Designing a minibinder against a DUF211 domain-containing protein

A surface that mixes exposed carboxylates with hydrophobic side chains poses an awkward problem: a binder has to cover the greasy parts without stripping water from charges it cannot pair. Such was the site on this DUF211 domain-containing protein from the TACK group, and the starting design was a 66-residue helical minibinder. All structures and binding outcomes described here were predicted by computer rather than measured.

Target sequence: MSRSPLGKSNSKRTFIRKLVLDVVKPHEPDIVEVADAISKLDGVKKVEVEVRDYDSNIERLKLIVEGDDLDEDDIMELIKYYGGNVASVDGVTVESEEFID

Starting binder: SLSPGEREAVKKVGRVILPIAQREAAELRDMPDNEAQYMSREEWLEVFVTKSAVKAAIRRIKRVLQ

Predicted starting complex, target first:
């Protein structure tokens, strides 16, 4: 045990700032509608969608969601409602929040 | 930044509001899933976003009360 635990009480909160998702979905609804829907969730500030591959039935997407306090479960559930299947979570950025006036 | 007195006042309000927000979340929890087949996508999204916002509010209140 190298370090006293009490010096960091003011930086104790952590938040998910970014998720990078690999999503497979049917062509409808389009990626604009999906991105718009995700952007309406509390804590979301930016949604970026990149089509990686497609065929006559489905699209494979790289979906990047950024914000202040992302709720992974809500994002996943919304994607599922829109017909998407999250094949993998390719990236997560978590940040601690220190003193903010 | 909050003084100790201000922090205690905020916690006092949070303790009153938390059960109210939790009751609201519980009332919303089951309805969208059971009625999704009768909703347009736009209607479903509106309810879902509201549920998500109430859940986020509860999370913030709990953090204040720690």
């Amino acid at each position: 045990m190298s370090r006293s635990p009490l010096g960091k009480s003011n930086s104790k909160r952590t938040f998910i700032r970014k998720l990078v998702l690999d999503v497979v979905k049917p062509h409808e609804p389009d990626i604009v509608e999906v991105a718009d829907a995700i952007s309406k969730l509390d804590g979301v500030k930016k949604v970026e969608v990149e089509v990686r591959d497609y065929d006559s039935n489905i699209e494979r997407l790289k979906l990047i969601v950024e914000g202040d306090d992302l709720d992974e479960d809500d994002i996943m559930e919304l994607i599922k409602y829109y017909g998407g299947n999250v094949a993998s979570v390719d990236g997560v950025t978590v940040e601690s929040e220190e003193f903010i006036d | 930044s909050l003084s100790p007195g201000e922090r205690e006042a905020v916690k006092k309000v949070g303790r009153v509001i938390l059960p109210i927000a939790q009751r609201e979340a519980a009332e919303l929890r089951d309805m969208p899933d059971n009625e999704a087949q009768y909703m347009s996508r736009e209607e479903w999204l509106e309810v879902f976003v509201t549920k998500s916002a109430v859940k986020a509010a509860i999370r913030r209140i709990k953090r204040v009360l720690q």

Each trial made several replacements in the baseline, meaning the best design up to that point, and was compared with it. Replacements always refer to the binder.

1. The predicted verdict on S52Q with A53E was strongly detrimental. On the binder's second helix, S52 had hydrogen-bonded to target D74, and A53 had grazed target D42. The variant could not be placed reliably, so its contacts were unknown. A longer side chain at 52 may have been crowded, and a glutamate at 53 may have been repelled by the nearby aspartate.

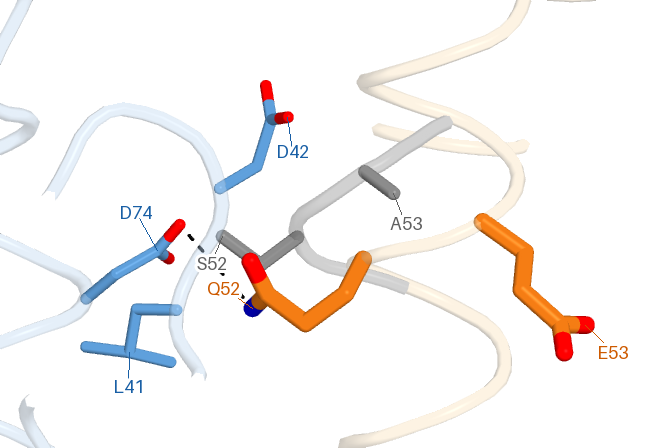
S52Q and A53E near target L41, D42 and D74, with old side chains in gray, new ones in orange and target residues in blue. Here and below, any dashes link polar atoms that lie close in one sampled model; the discussion ignores those that don't recur across predictions.

2. The affinity of the M39R, L45F, F48I and R59K variant was estimated to be far below the baseline's. Binder L45 had rested on target A37 and L78, and F48 on target L41, D74, E77 and L78. Binder R59 had paired with target D69 and D71, while M39, in a loop, had only brushed target Y81. No trustworthy complex emerged. Reshaping two central hydrophobic residues at once was a plausible cause, though no replacement could be singled out.

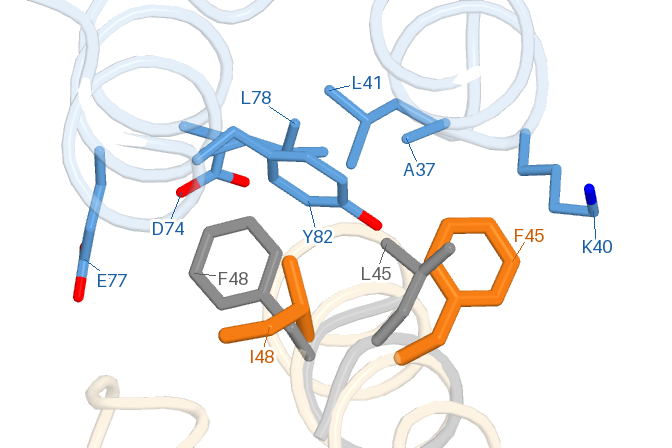
L45F and F48I laid onto the earlier design's pose, near target A37, L41, D74, E77 and L78.

3. With F48I and V49Y, predicted binding went down. The isoleucine kept target E77 and L78 but no longer reached L41 or D74. The tyrosine kept valine's contact with target K40, and added L41 and a hydrogen bond to the A37 backbone. Although new salt bridges formed elsewhere, binder L45 lost both its partners, suggesting that the central packing had been disturbed.

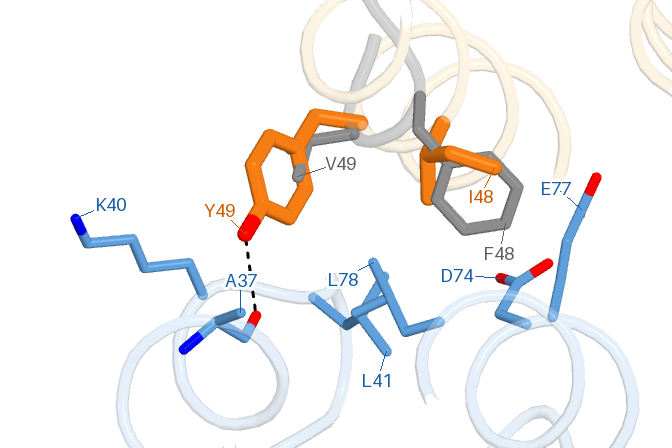
F48I and V49Y among target A37, K40, L41, D74, E77 and L78.

4. Consider D33A with L45Y: modelled affinity was lowered relative to the baseline. The alanine, on the first helix, removed a negative charge from beside target E77. The tyrosine retained target A37 and L78 and hydrogen-bonded to the A37 backbone, but binder V49 came away from target K40. The larger ring may have cost its neighbour more than the new bond repaid.

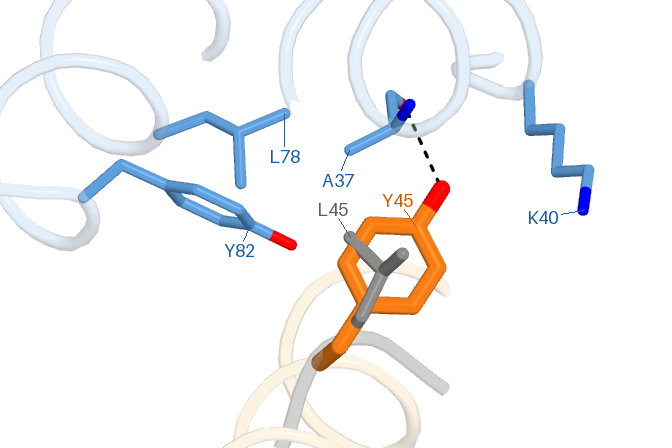
L45Y with target A37, K40, L78 and Y82.

5. S1D with R60M was judged detrimental in the prediction. Binder position 1 had no lasting contact before or after, whereas methionine at 60 gave up the arginine's salt bridge to target D42. That was the only visible loss, although an extra negative charge might also have been unwelcome near such an acidic target.

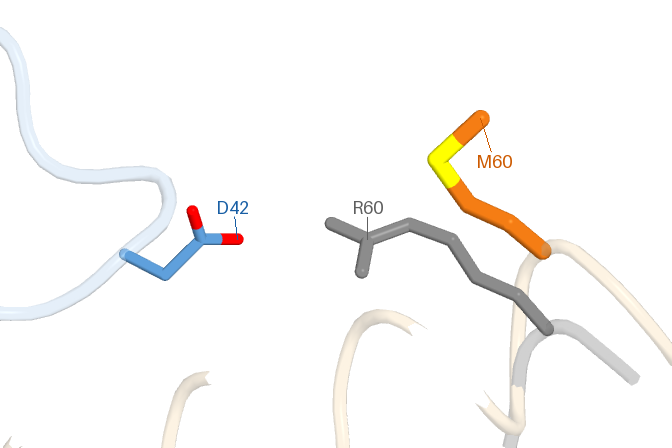
R60M beside target D42.

6. For D33H, V49D, K55N and A56I together, estimated affinity fell far short of the baseline's. Binder D33 had lain near target E77, V49 against target K40 and A56 against target D42, while K55 had bridged target D71 and D74. The variant had no dependable binding mode. Burying a new carboxylate at 49 or crowding the alanine's space at 56 could each have contributed.

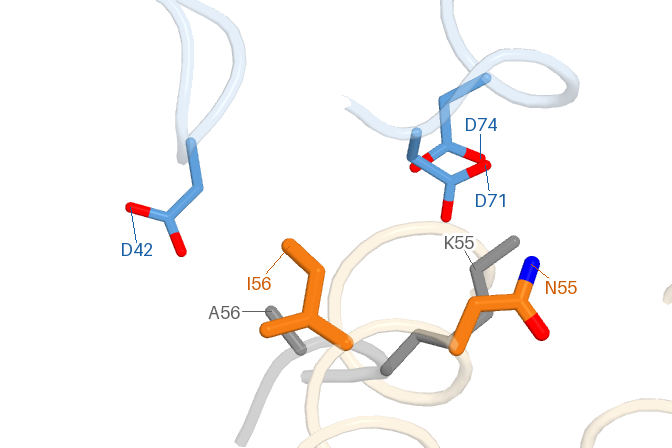
K55N and A56I with target D42, D71 and D74.

7. With D33K, L45V, K55N and R63W, predicted binding stayed about where it was, and the baseline was kept. Binder position 33 no longer set a like charge beside target E77, and 55 lost its salt bridges. The valine held target A37 and traded L78 for Y81 and Y82. The tryptophan gave up the bridge to target D69 but kept R13 and F15 and spread onto E97, E98 and F99. Gains and losses may have cancelled.

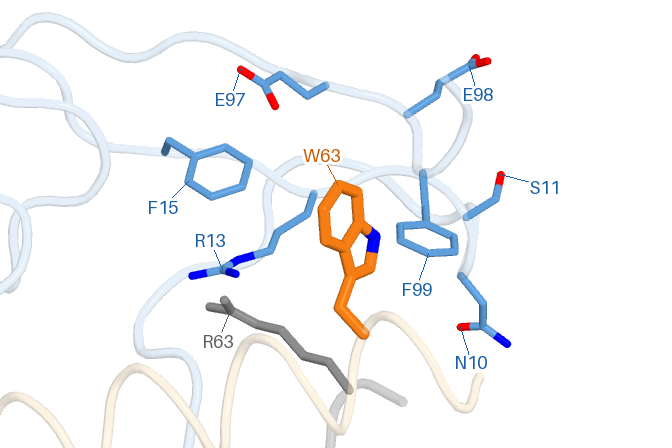
R63W with target R13, F15, E97, E98 and F99.

8. Take R41V with R63A: computed affinity was sharply lowered. These arginines had sat at opposite ends of the second helix's binding face. Binder R41 had paired with target E33 and lain across P29, Y81 and Y82, while binder R63 had paired with target D69 and lain on R13 and F15. No reliable placement was found, probably because the short side chains offered neither the charge nor the reach.

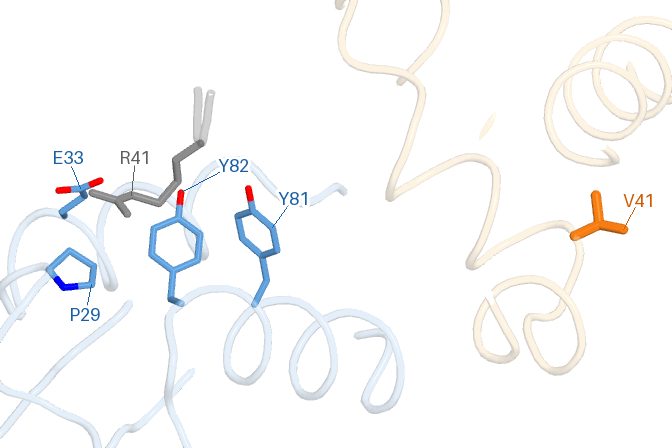
R41V laid onto the earlier design's pose, near target P29, E33, Y81 and Y82.

9. The computed verdict on D33S with F48I was detrimental. Serine removed the like charge near target E77, but isoleucine lost all four of the phenylalanine's partners and met only target Y81. New links from binder K51 to target E77 and from binder S52 to the backbone of target D42 did not make up the difference. A short, β-branched side chain seemed poorly suited to position 48.

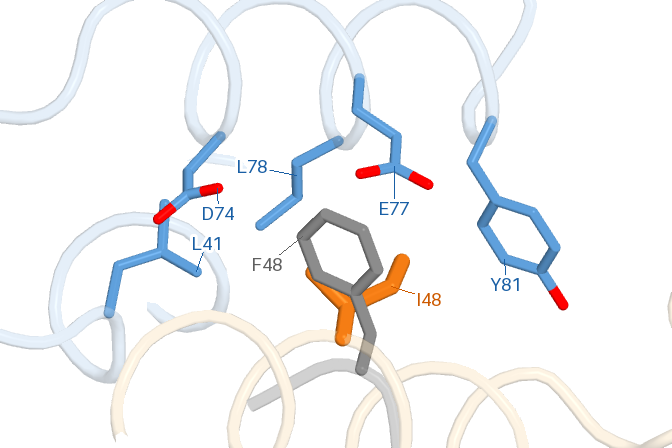
F48I with target L41, D74, E77, L78 and Y81.

10. The P32L, R41K, F48M and R60A variant had an estimated affinity far above the baseline's, and all four replacements were carried forward. Methionine kept target L41, D74 and E77, and binder W44 took over target L78 from positions 45 and 48. Lysine preserved the bridge to target E33 and the contact with Y82, while the new leucine just brushed target E77. Binder K51 gained bridges to target D74 and E77, whereas the bridge from 60 to target D42 and the hydrogen bond from S52 to target D74 disappeared. Flexible methionine may have let the helix settle more comfortably, but the credit belonged to the set.

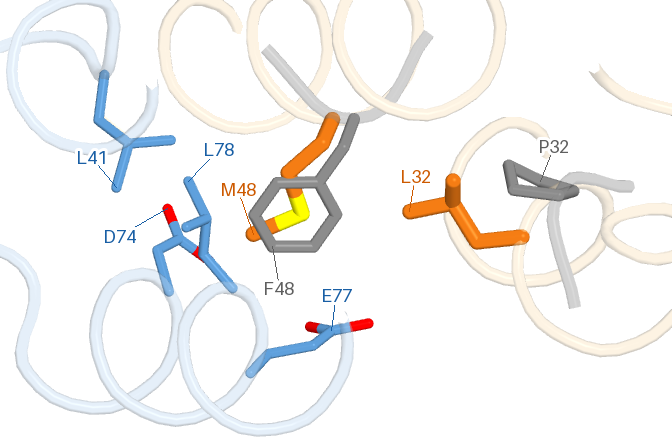
F48M and P32L with target L41, D74, E77 and L78.

11. With L45F and M48I, predicted binding dropped steeply from the new baseline. Phenylalanine kept target A37 and added K40, which binder V49 lost, much as it had with tyrosine at 45. Isoleucine touched target E77 and L78 but again missed L41 and D74. Both changes echoed earlier losses, pointing to too much bulk at 45 and too little reach at 48.

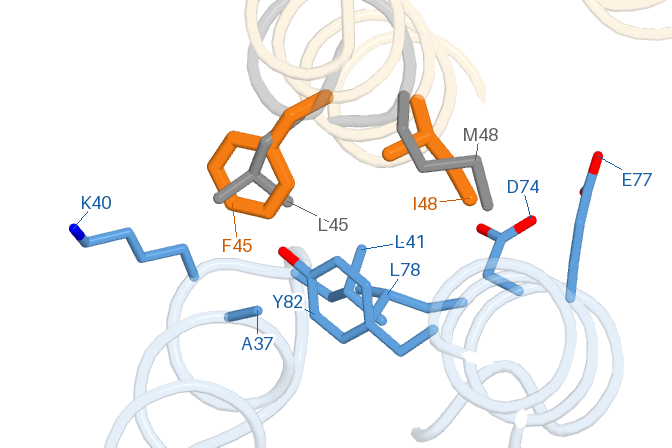
M48I and L45F among target A37, K40, L41, D74, E77 and L78.

12. Consider L45A with R59K: modelled affinity was greatly lowered. Alanine let go of target A37 and only skimmed Y82, and lysine kept the bridge to target D69 but not to D71. The small side chain probably left a gap in the hydrophobic packing, though this pair could not separate the two effects.

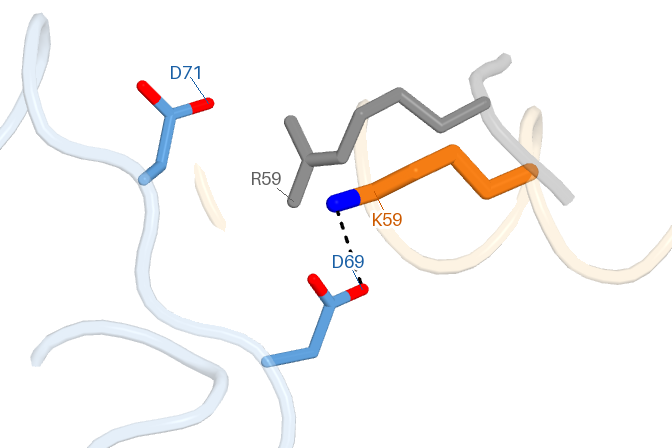
R59K beside target D69 and D71.

13. The combination of R7K, L32V, V49G and R59K was predicted to be detrimental. Binder position 7 lost its bridge to target D101, and 59 again lost target D71, although the valine now rested against target E77. Glycine abandoned target K40, and binder L45 slipped off target A37. Since glycine both removes packing surface and tends to destabilize a helix, it was a reasonable suspect.

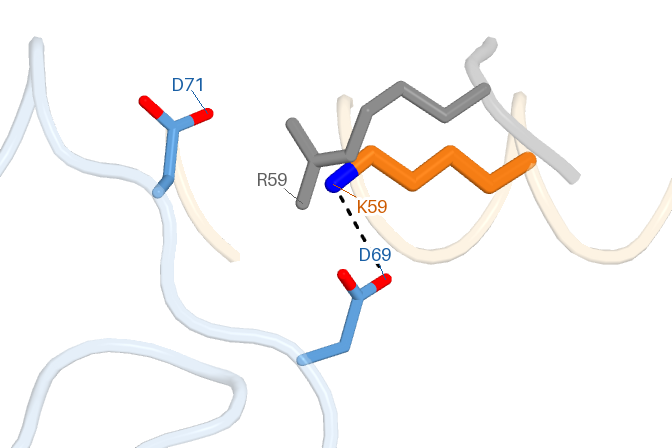
R59K with target D69 and D71.

14. The affinity of the R7K and R59I variant was estimated to be close to that of the baseline, which was retained. The bridges to target D101, D69 and D71 all vanished, and isoleucine merely grazed target R13. Binder M48 and K51 also lost a partner each, while D33 moved clear of target E77. The contacts did not readily explain this tolerance, but it argued against blaming the earlier R59K results simply on a lost salt bridge.

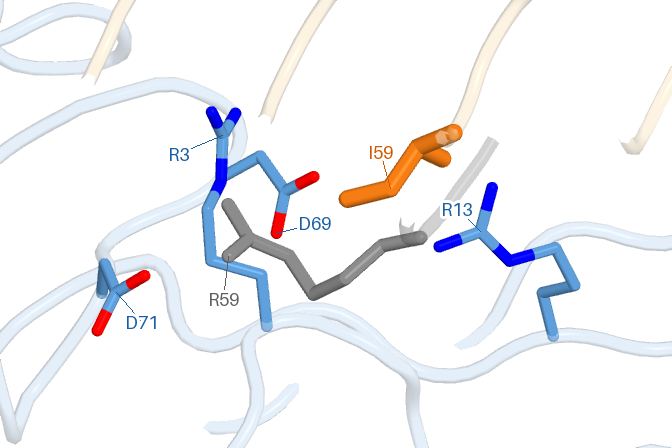
R59I with target R3, R13, D69 and D71.

15. With G14L and R29Q, predicted binding went up, and both replacements entered the baseline. Both lay on the first helix, where neither original residue had made a lasting contact. Glutamine now hydrogen-bonded to target E77, while leucine stayed away from the interface. The gain could have come from the new bond, from a steadier helix once glycine was gone, or from both.

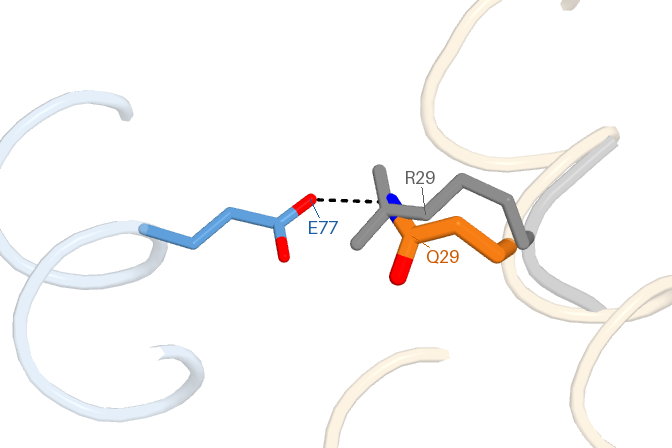
R29Q beside target E77.

16. Take L32S with K41M: computed affinity was lowered relative to the updated baseline. Serine turned a glancing contact with target E77 into a hydrogen bond. Methionine lay against target Y81 and Y82 but could not keep the lysine's bridge to target E33. Together with the R41V trial, this suggested that binder position 41 needed a positive tip as well as a hydrocarbon stem.

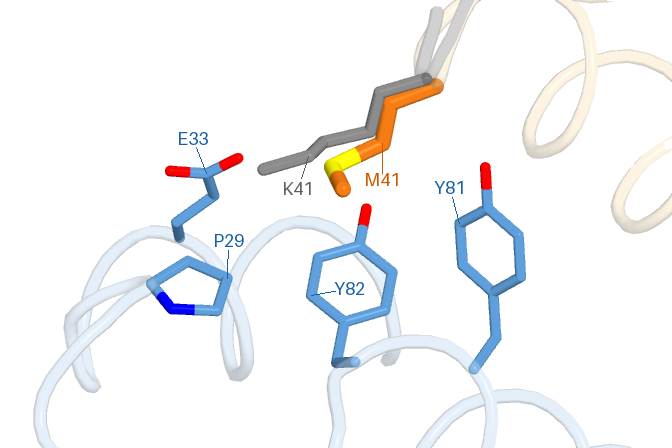
K41M with target P29, E33, Y81 and Y82.

17. The modelled verdict on W44M with A53R was detrimental. Tryptophan had spanned target E77, L78 and Y81, of which methionine kept only Y81. Binder M48 shifted toward target L78 and Y81 and away from L41 and D74, and binder K51 lost its bridge to target D74. Arginine made fuller contact with target D42 than alanine had, but formed no salt bridge. The broad indole may have been holding its neighbours in register.

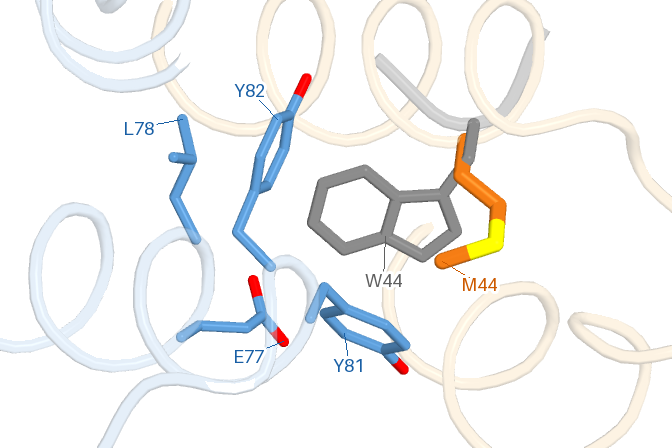
W44M with target E77, L78, Y81 and Y82.

18. For R7N, K55N, R59H and R63F together, estimated affinity was far lower than the baseline's. The original residues had supplied bridges to target D101, D74, D71 and D69, backbone hydrogen bonds to target D69 and T14, and packing against target R13 and F15. No convincing complex was obtained. Each position had been changed in an earlier variant without net harm, so removing all four positive charges at once was the likelier problem.

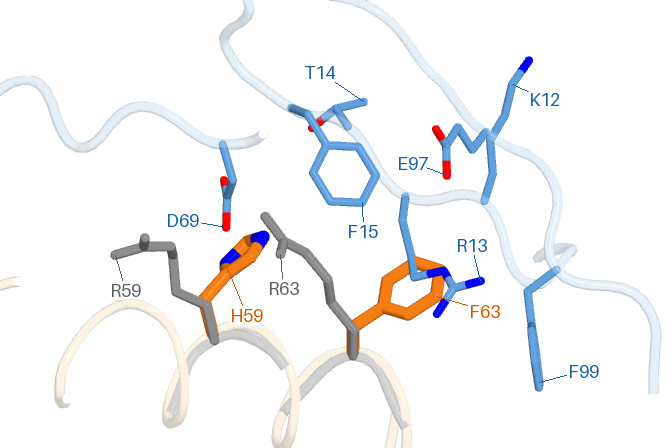
R63F and R59H laid onto the earlier design's pose, near target R13, T14, F15 and D69.

The best design came from trial 15 and carried G14L, R29Q, P32L, R41K, F48M and R60A. It was predicted to bind far better than the starting design, and its interface was modelled with confidence.

Final binder: SLSPGEREAVKKVLRVILPIAQREAAELQDMLDNEAQYMSKEEWLEVMVTKSAVKAAIRAIKRVLQ

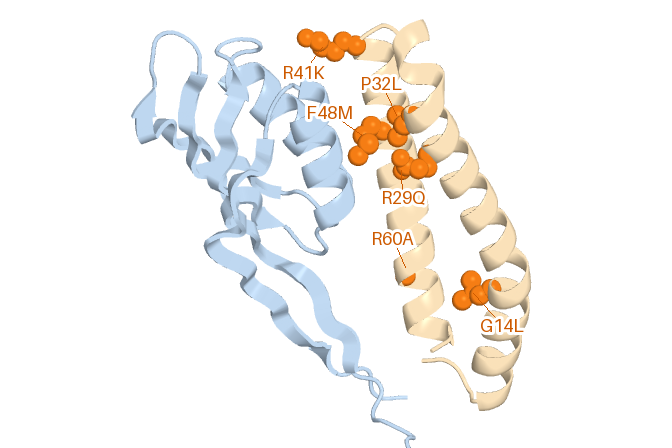
The whole final complex, with the target in pale blue, the binder in pale orange and side chains that differ from the start as orange spheres.

The predictions favored a helix with a hydrophobic middle flanked by positive charge, although every preference was inferred from replacements made in groups. In the middle, they favored a broad aromatic at binder 44 over target E77, L78 and Y81, a medium aliphatic at 45 against target A37, methionine at 48 reaching target L41 and D74, and valine at 49 against target K40. Variants fared worse with isoleucine at 48, methionine at 44, an aromatic or alanine at 45, or tyrosine, aspartate or glycine at 49, and also when the small residues at 52, 53 or 56 were enlarged.

Around that core, the predictions favored lysine or arginine at binder 41 for target E33, lysine at 51 for target D74 and E77, and glutamine at 29 for target E77, accompanied by leucine at 14. Binder R7, K55, R59 and R63 met the remaining acidic groups. These could be exchanged in some combinations, including one with tryptophan at 63, but the predictions argued against removing their charges all together.